# Mutating a minibinder against a Cyanophyceae antibiotic biosynthesis monooxygenase

Target, antibiotic biosynthesis monooxygenase: MPEKLTLIGRLQAKPGKENALRNALIKLVPLSRAEAGCINYDLHEVLDTPGLFLLYENWTDRAALDLHFSLPHSQEFASITLDLLAEPLQVIAMRKITPPVSLNH

Starting binder: SEEEELEEKLKELLKKAETGDPEEVKKEFKEFKEKHEEILKKNIQLYVYAFFVKPIISQQLKRAEQ

Here is the predicted structure of the unmutated complex.
Amino acid sequence: MPEKLTLIGRLQAKPGKENALRNALIKLVPLSRAEAGCINYDLHEVLDTPGLFLLYENWTDRAALDLHFSLPHSQEFASITLDLLAEPLQVIAMRKITPPVSLNH
Amino acid sequence: SEEEELEEKLKELLKKAETGDPEEVKKEFKEFKEKHEEILKKNIQLYVYAFFVKPIISQQLKRAEQ
């Protein structure tokens, strides 16, 4: 059974590029969410750290993530990161270690 | 660990793509991928870093032609 993949993406804008990065990420969100393999794709700005953003993502399996990176919106975003990011995108891949939530008792 | 060393090498390649000769970085990246193919396929964090190297090199090559 393919295992769900959970990621935290960390993106720090270069000084002076904070709004440009925010806008690029805001545009990326609906395109990523439209992918069939995207469970969620949620953009956060970190409080009190200007230009630092976190993406919280869940993908149905590894193949869904591979497809995501192959799509034009992902490749376009990657091509502009040289101008926007102070350091390379940092990714943390993880899985939940707490019990599943019971629904409908 | 080997994963930590490879991550640092990929970060170096990304930085070289920003400031160095993009043709040299392209060659280094190809050799890196061929040498570490199996671990890059399995380690998601390394996979994502490697995903960014090629588009950045392509952008730098385009800029060099202008």
């Amino acid at each position: 059974m393919p295992e769900k993949l959970t990621l935290i993406g960390r993106l720090q804008a270069k000084p002076g590029k904070e709004n440009a990065l925010r806008n690029a990420l805001i545009k990326l969100v609906p395109l990523s969410r439209a992918e069939a393999g995207c469970i969620n794709y949620d953009l956060h700005e970190v409080l009190d750290t200007p230009g630092l953003f976190l993406l919280y993502e869940n993908w149905t399996d590894r193949a869904a993530l591979d497809l995501h990176f192959s799509l034009p919106h992902s490749q376009e975003f990657a091509s502009i990161t040289l101008d926007l990011l102070a350091e390379p995108l940092q990714v943390i891949a993880m899985r939940k270690i707490t019990p599943p939530v019971s629904l409908n008792h | 660990s080997e994963e930590e060393e490879l991550e640092e090498k990929l970060k170096e390649l990304l930085k070289k793509a920003e400031t160095g000769d993009p043709e040299e970085v392209k060659k280094e990246f190809k050799e890196f991928k061929e040498k570490h193919e199996e671990i890059l396929k399995k380690n998601i964090q390394l996979y994502v870093y490697a995903f960014f190297v090629k588009p950045i090199i392509s952008q730098q090559l385009k800029r060099a032609e202008q």

All structures and binding effects described here were computed, not measured.

## Round 1

The binder's third helix received leucine in place of Phe51, which lay against target Phe69, Ser74, Gln75 and Ala78, and glutamate in place of Arg63, which salt-bridged target Asp83.

These mutations yielded a looser predicted binder and were dropped. No reliable complex emerged; a smaller hydrophobic group and repulsion from Asp83 may both have contributed.

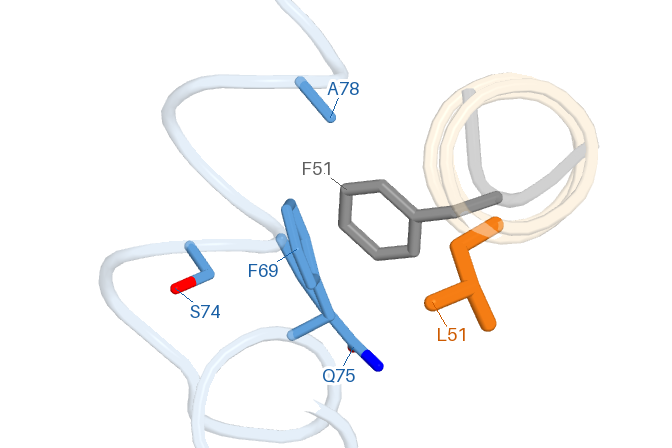
Leucine (orange) in place of Phe51 (gray), with target Phe69, Ser74, Gln75 and Ala78 (blue). Dashes in these pictures mark polar contacts in a single prediction; the text goes by what most predictions agree on, which may be fewer bonds.

## Round 2

Lysine went in place of Glu18 and Arg63, and arginine in place of Lys42 and Tyr49. On the target, the first two had contacted Leu82 and Asp83 respectively, the third had grazed Arg62, and the tyrosine had covered Pro88 and Gln90.

As modeled, the set appeared to impair binding and was discarded. Lys63 kept the salt bridge, while Arg49 hydrogen-bonded to target Leu89's backbone, perhaps a poor exchange for ring packing.

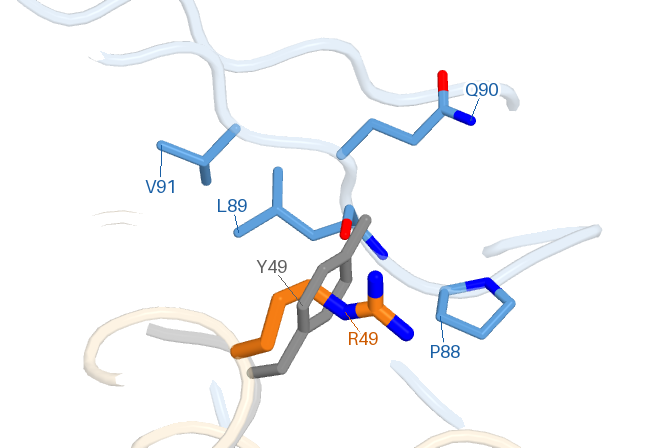
Arginine in place of Tyr49, with target Pro88, Leu89 and Gln90.

## Round 3

The first helix took methionine in place of Leu14 and glutamine in place of Glu18; the third took phenylalanine in place of Gln45 and tyrosine in place of Pro55. The originals had touched, respectively, target Pro88, Leu82, Val91, and Ala78 with Ser79.

The prediction was unfavorable, and the baseline stood. Placement was uncertain, but phenylalanine could not have preserved Gln45's hydrogen bond to the target backbone.

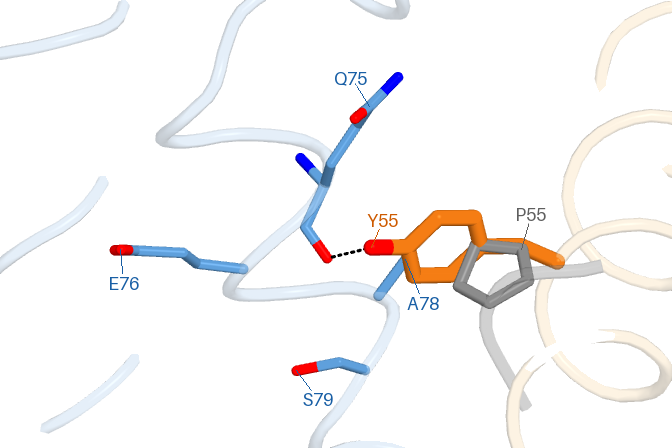
Tyrosine in place of Pro55, with target Ala78 and Ser79.

## Round 4

The third helix received valine in place of Ile57, which lacked lasting target contact, and lysine in place of Gln59, which brushed target Ser79.

Under these mutations, predicted binding was better, making this the baseline. Val57 stayed uninvolved, whereas Lys59 lay against target Ser79 and Leu82, its long chain plausibly extending the interface.

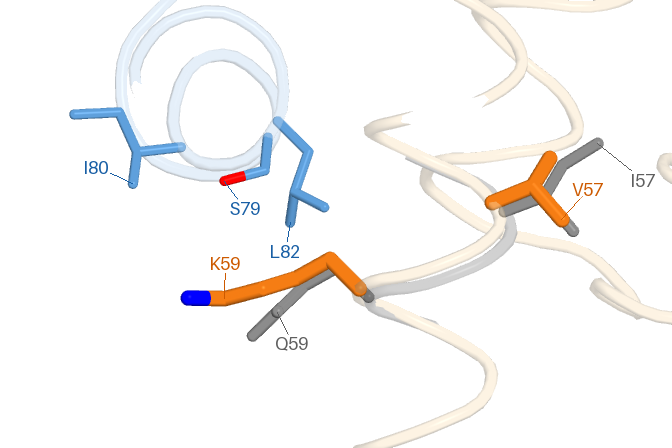
Lysine in place of Gln59 and valine in place of Ile57, with target Ser79 and Leu82.

## Round 5

Alanine went in place of second-helix Lys42, which skimmed target Arg62, and lysine in place of third-helix Ile44, which rested on target Leu5 and Ala93.

In simulations, the variant bound far less favorably than the baseline and was dropped. Its position was unresolved; burying a charge against nonpolar residues was a likely cost.

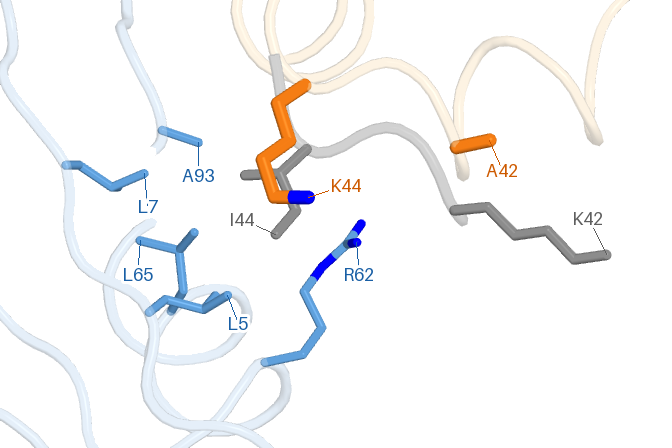
Lysine in place of Ile44 and alanine in place of Lys42, with target Leu5, Arg62 and Ala93.

## Round 6

This round put glutamine in place of Leu40, aspartate in place of Tyr49 and alanine in place of Ile56. The leucine had grazed target Arg62 and the tyrosine target Leu89 and Gln90; the isoleucine had pressed on target Leu82.

The computed outcome was a large loss, leaving the baseline unchanged. Without a dependable structure, the cause remained unclear.

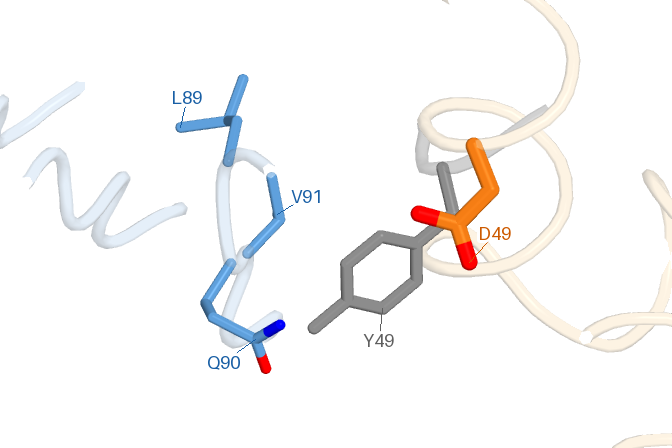
Aspartate in place of Tyr49, with target Leu89, Gln90 and Val91.

## Round 7

Valine went in place of Tyr47 and Ile56, tyrosine in place of Phe51, and lysine in place of Gln60. Both original rings had contacted target Phe69, with Tyr47 also hydrogen-bonding to target Asp66; the others had touched target Leu82.

The combination yielded a far looser predicted binder and was discarded. It could not be placed reliably, possibly because aromatic packing around Phe69 was disrupted.

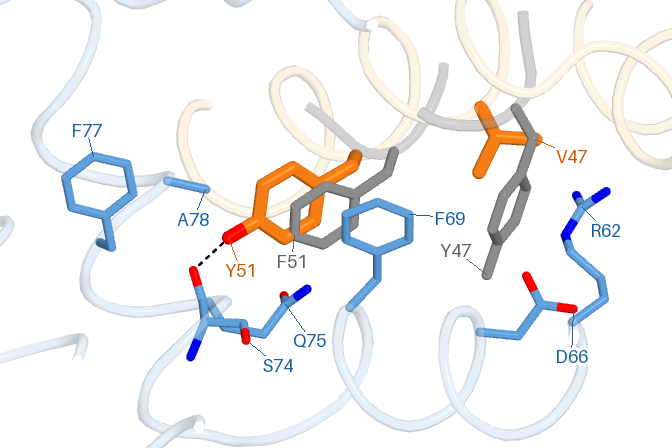
Tyrosine in place of Phe51 and valine in place of Tyr47, with target Asp66, Phe69 and Ala78.

## Round 8

The binder received leucine in place of Lys11, glutamate in place of Ile44 and tryptophan in place of Tyr49. Ile44 had sat against target Leu5 and Ala93; the others had lightly touched the target's Pro88–Gln90 stretch.

The modeled changes appeared to weaken binding and were not kept. Leu11 and Trp49 met target Pro88, and Glu44 salt-bridged target Arg62. Lost packing against target Leu5, and between Tyr47 and target Arg62 and Asp66, may have outweighed these additions.

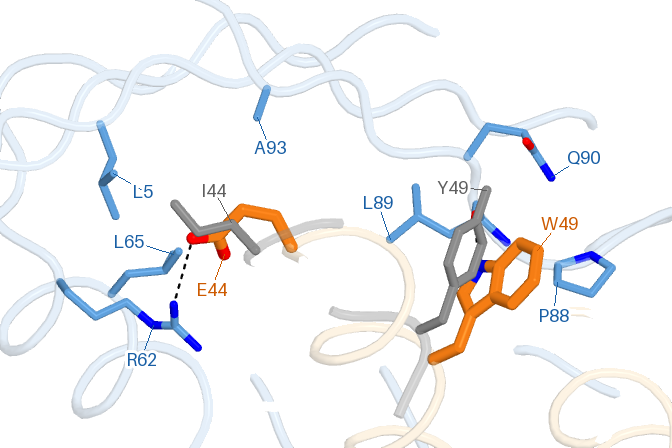
Glutamate in place of Ile44 and tryptophan in place of Tyr49, with target Leu5, Arg62 and Pro88.

## Round 9

Leucine went in place of Lys41, serine in place of Gln45, tyrosine in place of Phe51 and lysine in place of Arg63. Their respective target partners had included Arg62, Val91, Phe69 and Asp83.

The prediction was strongly unfavorable, so the baseline remained. No trustworthy arrangement emerged; serine may have been too short to reach the target backbone, or tyrosine's hydroxyl hard to accommodate.

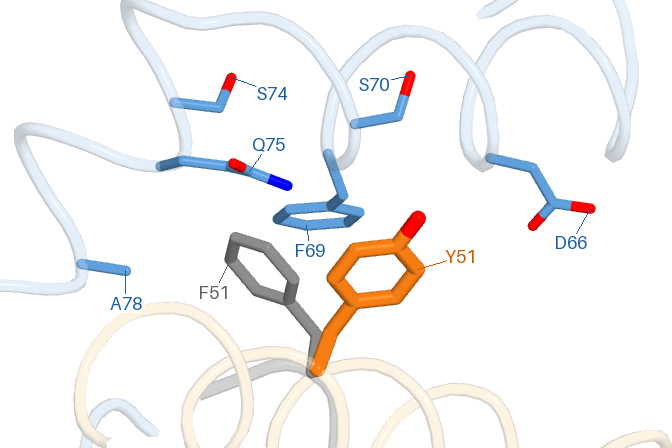
Tyrosine in place of Phe51, with target Phe69, Gln75 and Ala78.

## Round 10

This round put alanine in place of Leu40, valine in place of Ile44 and arginine in place of Tyr49. Only Ile44 had made substantial contact, with target Leu5 and Ala93.

Under these mutations, predicted binding was far worse, and they were dropped. The geometry was uncertain, though valine may have underfilled the nonpolar patch.

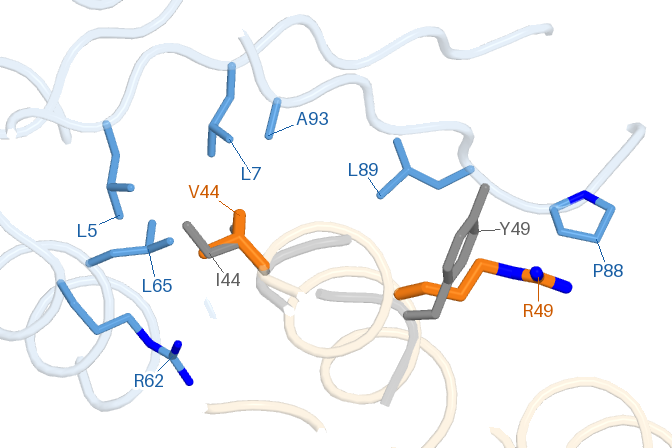
Valine in place of Ile44 and arginine in place of Tyr49, with target Leu5, Leu89 and Ala93.

## Round 11

Tryptophan went in place of Ile44, beside target Leu5 and Ala93. Farther along the helix came leucine in place of Lys59, valine in place of Gln60 and tyrosine in place of Arg63, which together had contacted target Ser79, Leu82 and Asp83.

In simulations, this variant bound much less favorably, and the baseline stood. It found no convincing position; crowding by tryptophan and removal of the Asp83 salt bridge were plausible causes.

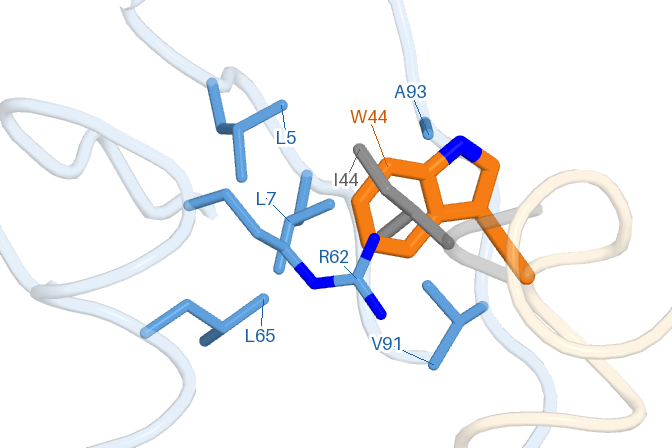
Tryptophan in place of Ile44, with target Leu5, Val91 and Ala93.

## Round 12

Alanine went in place of Glu31, a second-helix residue without stable target contact, and of Ile56, which touched target Leu82. Valine went in place of Pro55, which lay on target Ala78 and Ser79.

The computed outcome was a large gain, setting a new baseline. Val55 and Ala56 kept the same partners, while Gln45 added a hydrogen bond to target Leu89's backbone. Removing proline, which interrupts helical hydrogen bonding, may have seated the third helix better, although no mutation was tested alone.

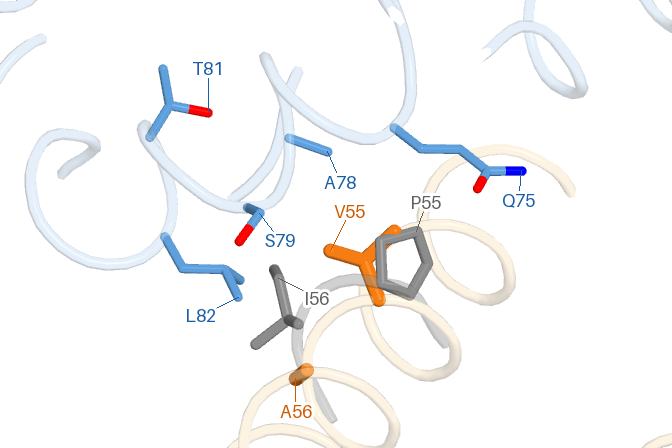
Valine in place of Pro55 and alanine in place of Ile56, with target Ala78, Ser79 and Leu82.

## Round 13

Phenylalanine went in place of Leu14, which touched target Pro88, and arginine in place of Lys59, which now bonded to target Asp83 and the Ser79 backbone.

The pair yielded a looser predicted binder and was discarded. Arg59 kept both bonds, and Phe14 additionally reached target Thr81 and Leu82. However, Gln45 lost its bond to target Leu89, suggesting that added bulk disturbed the fit elsewhere.

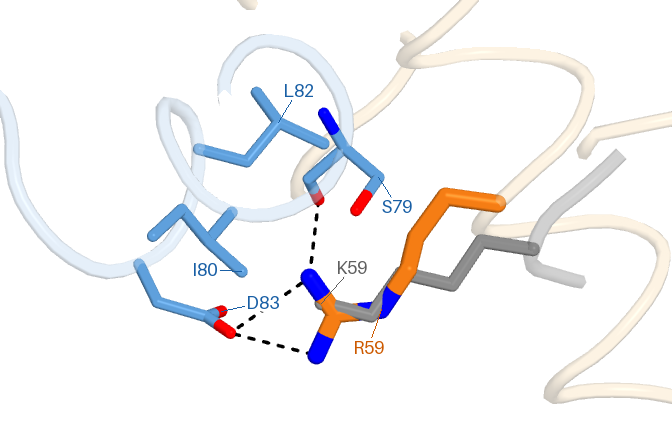
Arginine in place of Lys59, with target Ser79 and Asp83.

## Round 14

Alanine went in place of second-helix Val25, outside the interface, and phenylalanine in place of Tyr47, which touched target Phe69 and hydrogen-bonded to target Asp66.

As modeled, binding appeared essentially unaffected, and the baseline was retained. Phe47 contacted both residues without the hydrogen bond, implying that the ring mattered more than its hydroxyl.

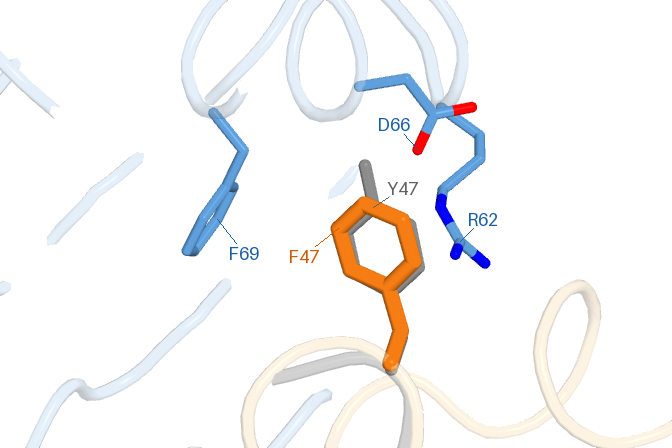
Phenylalanine in place of Tyr47, with target Asp66 and Phe69.

## Round 15

The third helix took valine in place of Ile44, methionine in place of Gln45, histidine in place of Phe51 and isoleucine in place of Lys59. Their respective target partners had included Leu5, Val91, Ala78 and Asp83.

The prediction was heavily unfavorable, and nothing was kept. The binder shifted, Val44 made only glancing contact, and His51 retained only target Phe69. Losing Gln45's hydrogen bonds and Lys59's salt bridge probably compounded the reduced packing.

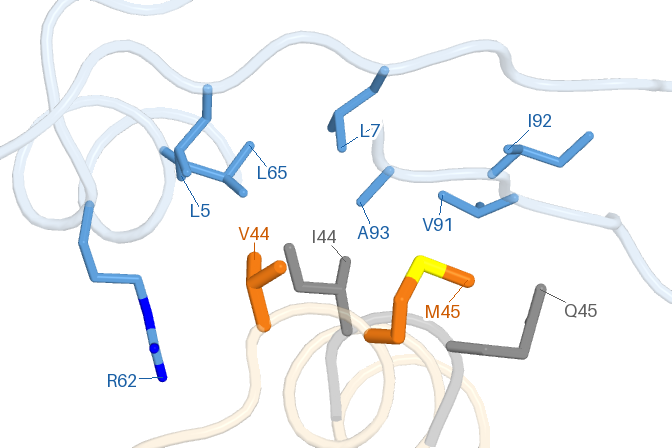
Methionine in place of Gln45 and valine in place of Ile44, with target Leu5, Val91 and Ala93.

## Round 16

Glutamate went in place of Lys41, whose backbone bonded to target Arg62; phenylalanine in place of Tyr47, beside target Asp66 and Phe69; and lysine in place of Val48, nestled among target Phe69, Leu89 and Val91.

Under these mutations, predicted binding was far worse, leaving the baseline intact. No reliable structure resulted. Since Phe47 had been tolerated, suspicion fell on the new charges, especially Lys48 in hydrophobic surroundings.

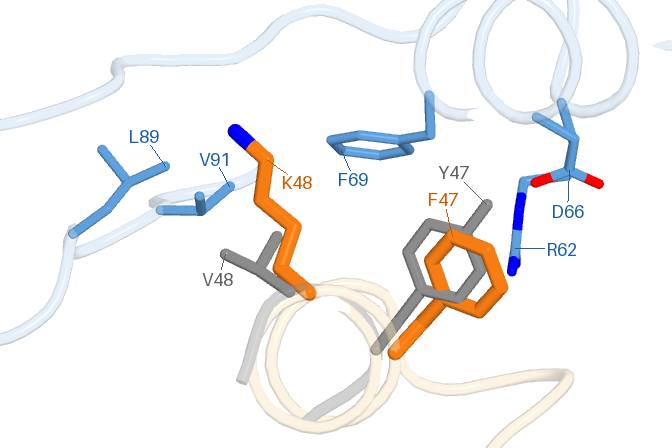
Lysine in place of Val48 and phenylalanine in place of Tyr47, with target Phe69, Leu89 and Val91.

## Round 17

This round put alanine in place of Gln45, glutamate in place of Tyr47 and threonine in place of Val48. Together, the originals had covered target Asp66, Phe69 and Leu89 through Val91.

In simulations, the variant bound far less favorably and was dropped. Thr48 kept its neighbors, but Ala45 lost the hydrogen bonds. Glu47 salt-bridged target Arg62 while approaching Asp66, probably trading ring packing for repulsion.

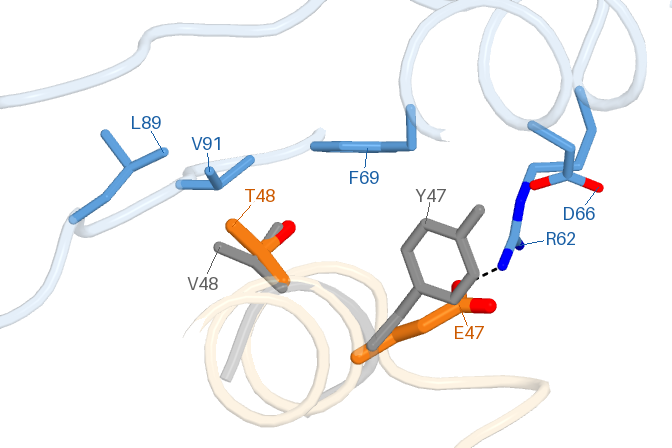
Threonine in place of Val48 and glutamate in place of Tyr47, with target Arg62, Asp66 and Phe69.

## Round 18

The first helix received lysine in place of Glu8 and methionine in place of Glu18, neither then in steady target contact. Phenylalanine went in place of Tyr47, beside target Asp66 and Phe69, and of Ala56, beside target Leu82.

The computed outcome was a gain, and all four were kept. Met18 reached target Leu82, Leu85, Glu87 and Pro88, Phe56 covered target Thr81 and Leu82, and Phe47 retained target Phe69. Broader nonpolar coverage around Leu82 plausibly helped, though individual contributions were not separated.

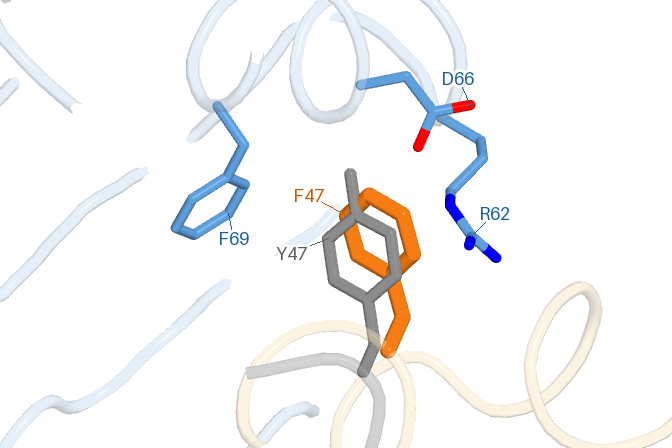
Phenylalanine in place of Tyr47, with target Arg62, Asp66 and Phe69.

## The resulting design and its lessons

The best design combined rounds 4, 12 and 18 and was predicted to bind far better than the start, with a confidently modeled interface.

Final binder: SEEEELEKKLKELLKKAMTGDPEEVKKEFKAFKEKHEEILKKNIQLFVYAFFVKVFVSKQLKRAEQ

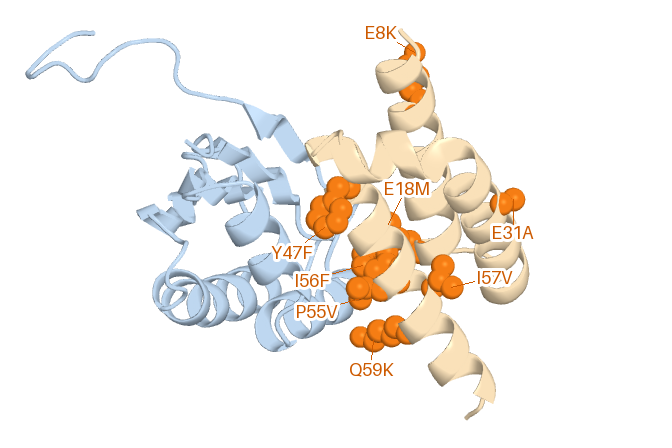
The final complex, with the target pale blue, the binder pale orange and side chains differing from the start as orange spheres.

The predictions favored a hydrophobic face on the binder's third helix: isoleucine at 44 against target Leu5 and Ala93, valine at 48 against target Val91, tyrosine or phenylalanine at 47 and phenylalanine at 51 around target Phe69, and the never-mutated Phe52 against target Ala78 and Leu89. Nonpolar Val55, Phe56 and first-helix Met18 extended this face.

Favored polar partners were Gln45 for the target strand's backbone, and Lys59 and Arg63 for target Asp83. Although mutations always came in groups, the predictions argued against charges at binder positions 44 and 47 through 49, resizing Ile44, and replacing Gln45 or Phe51.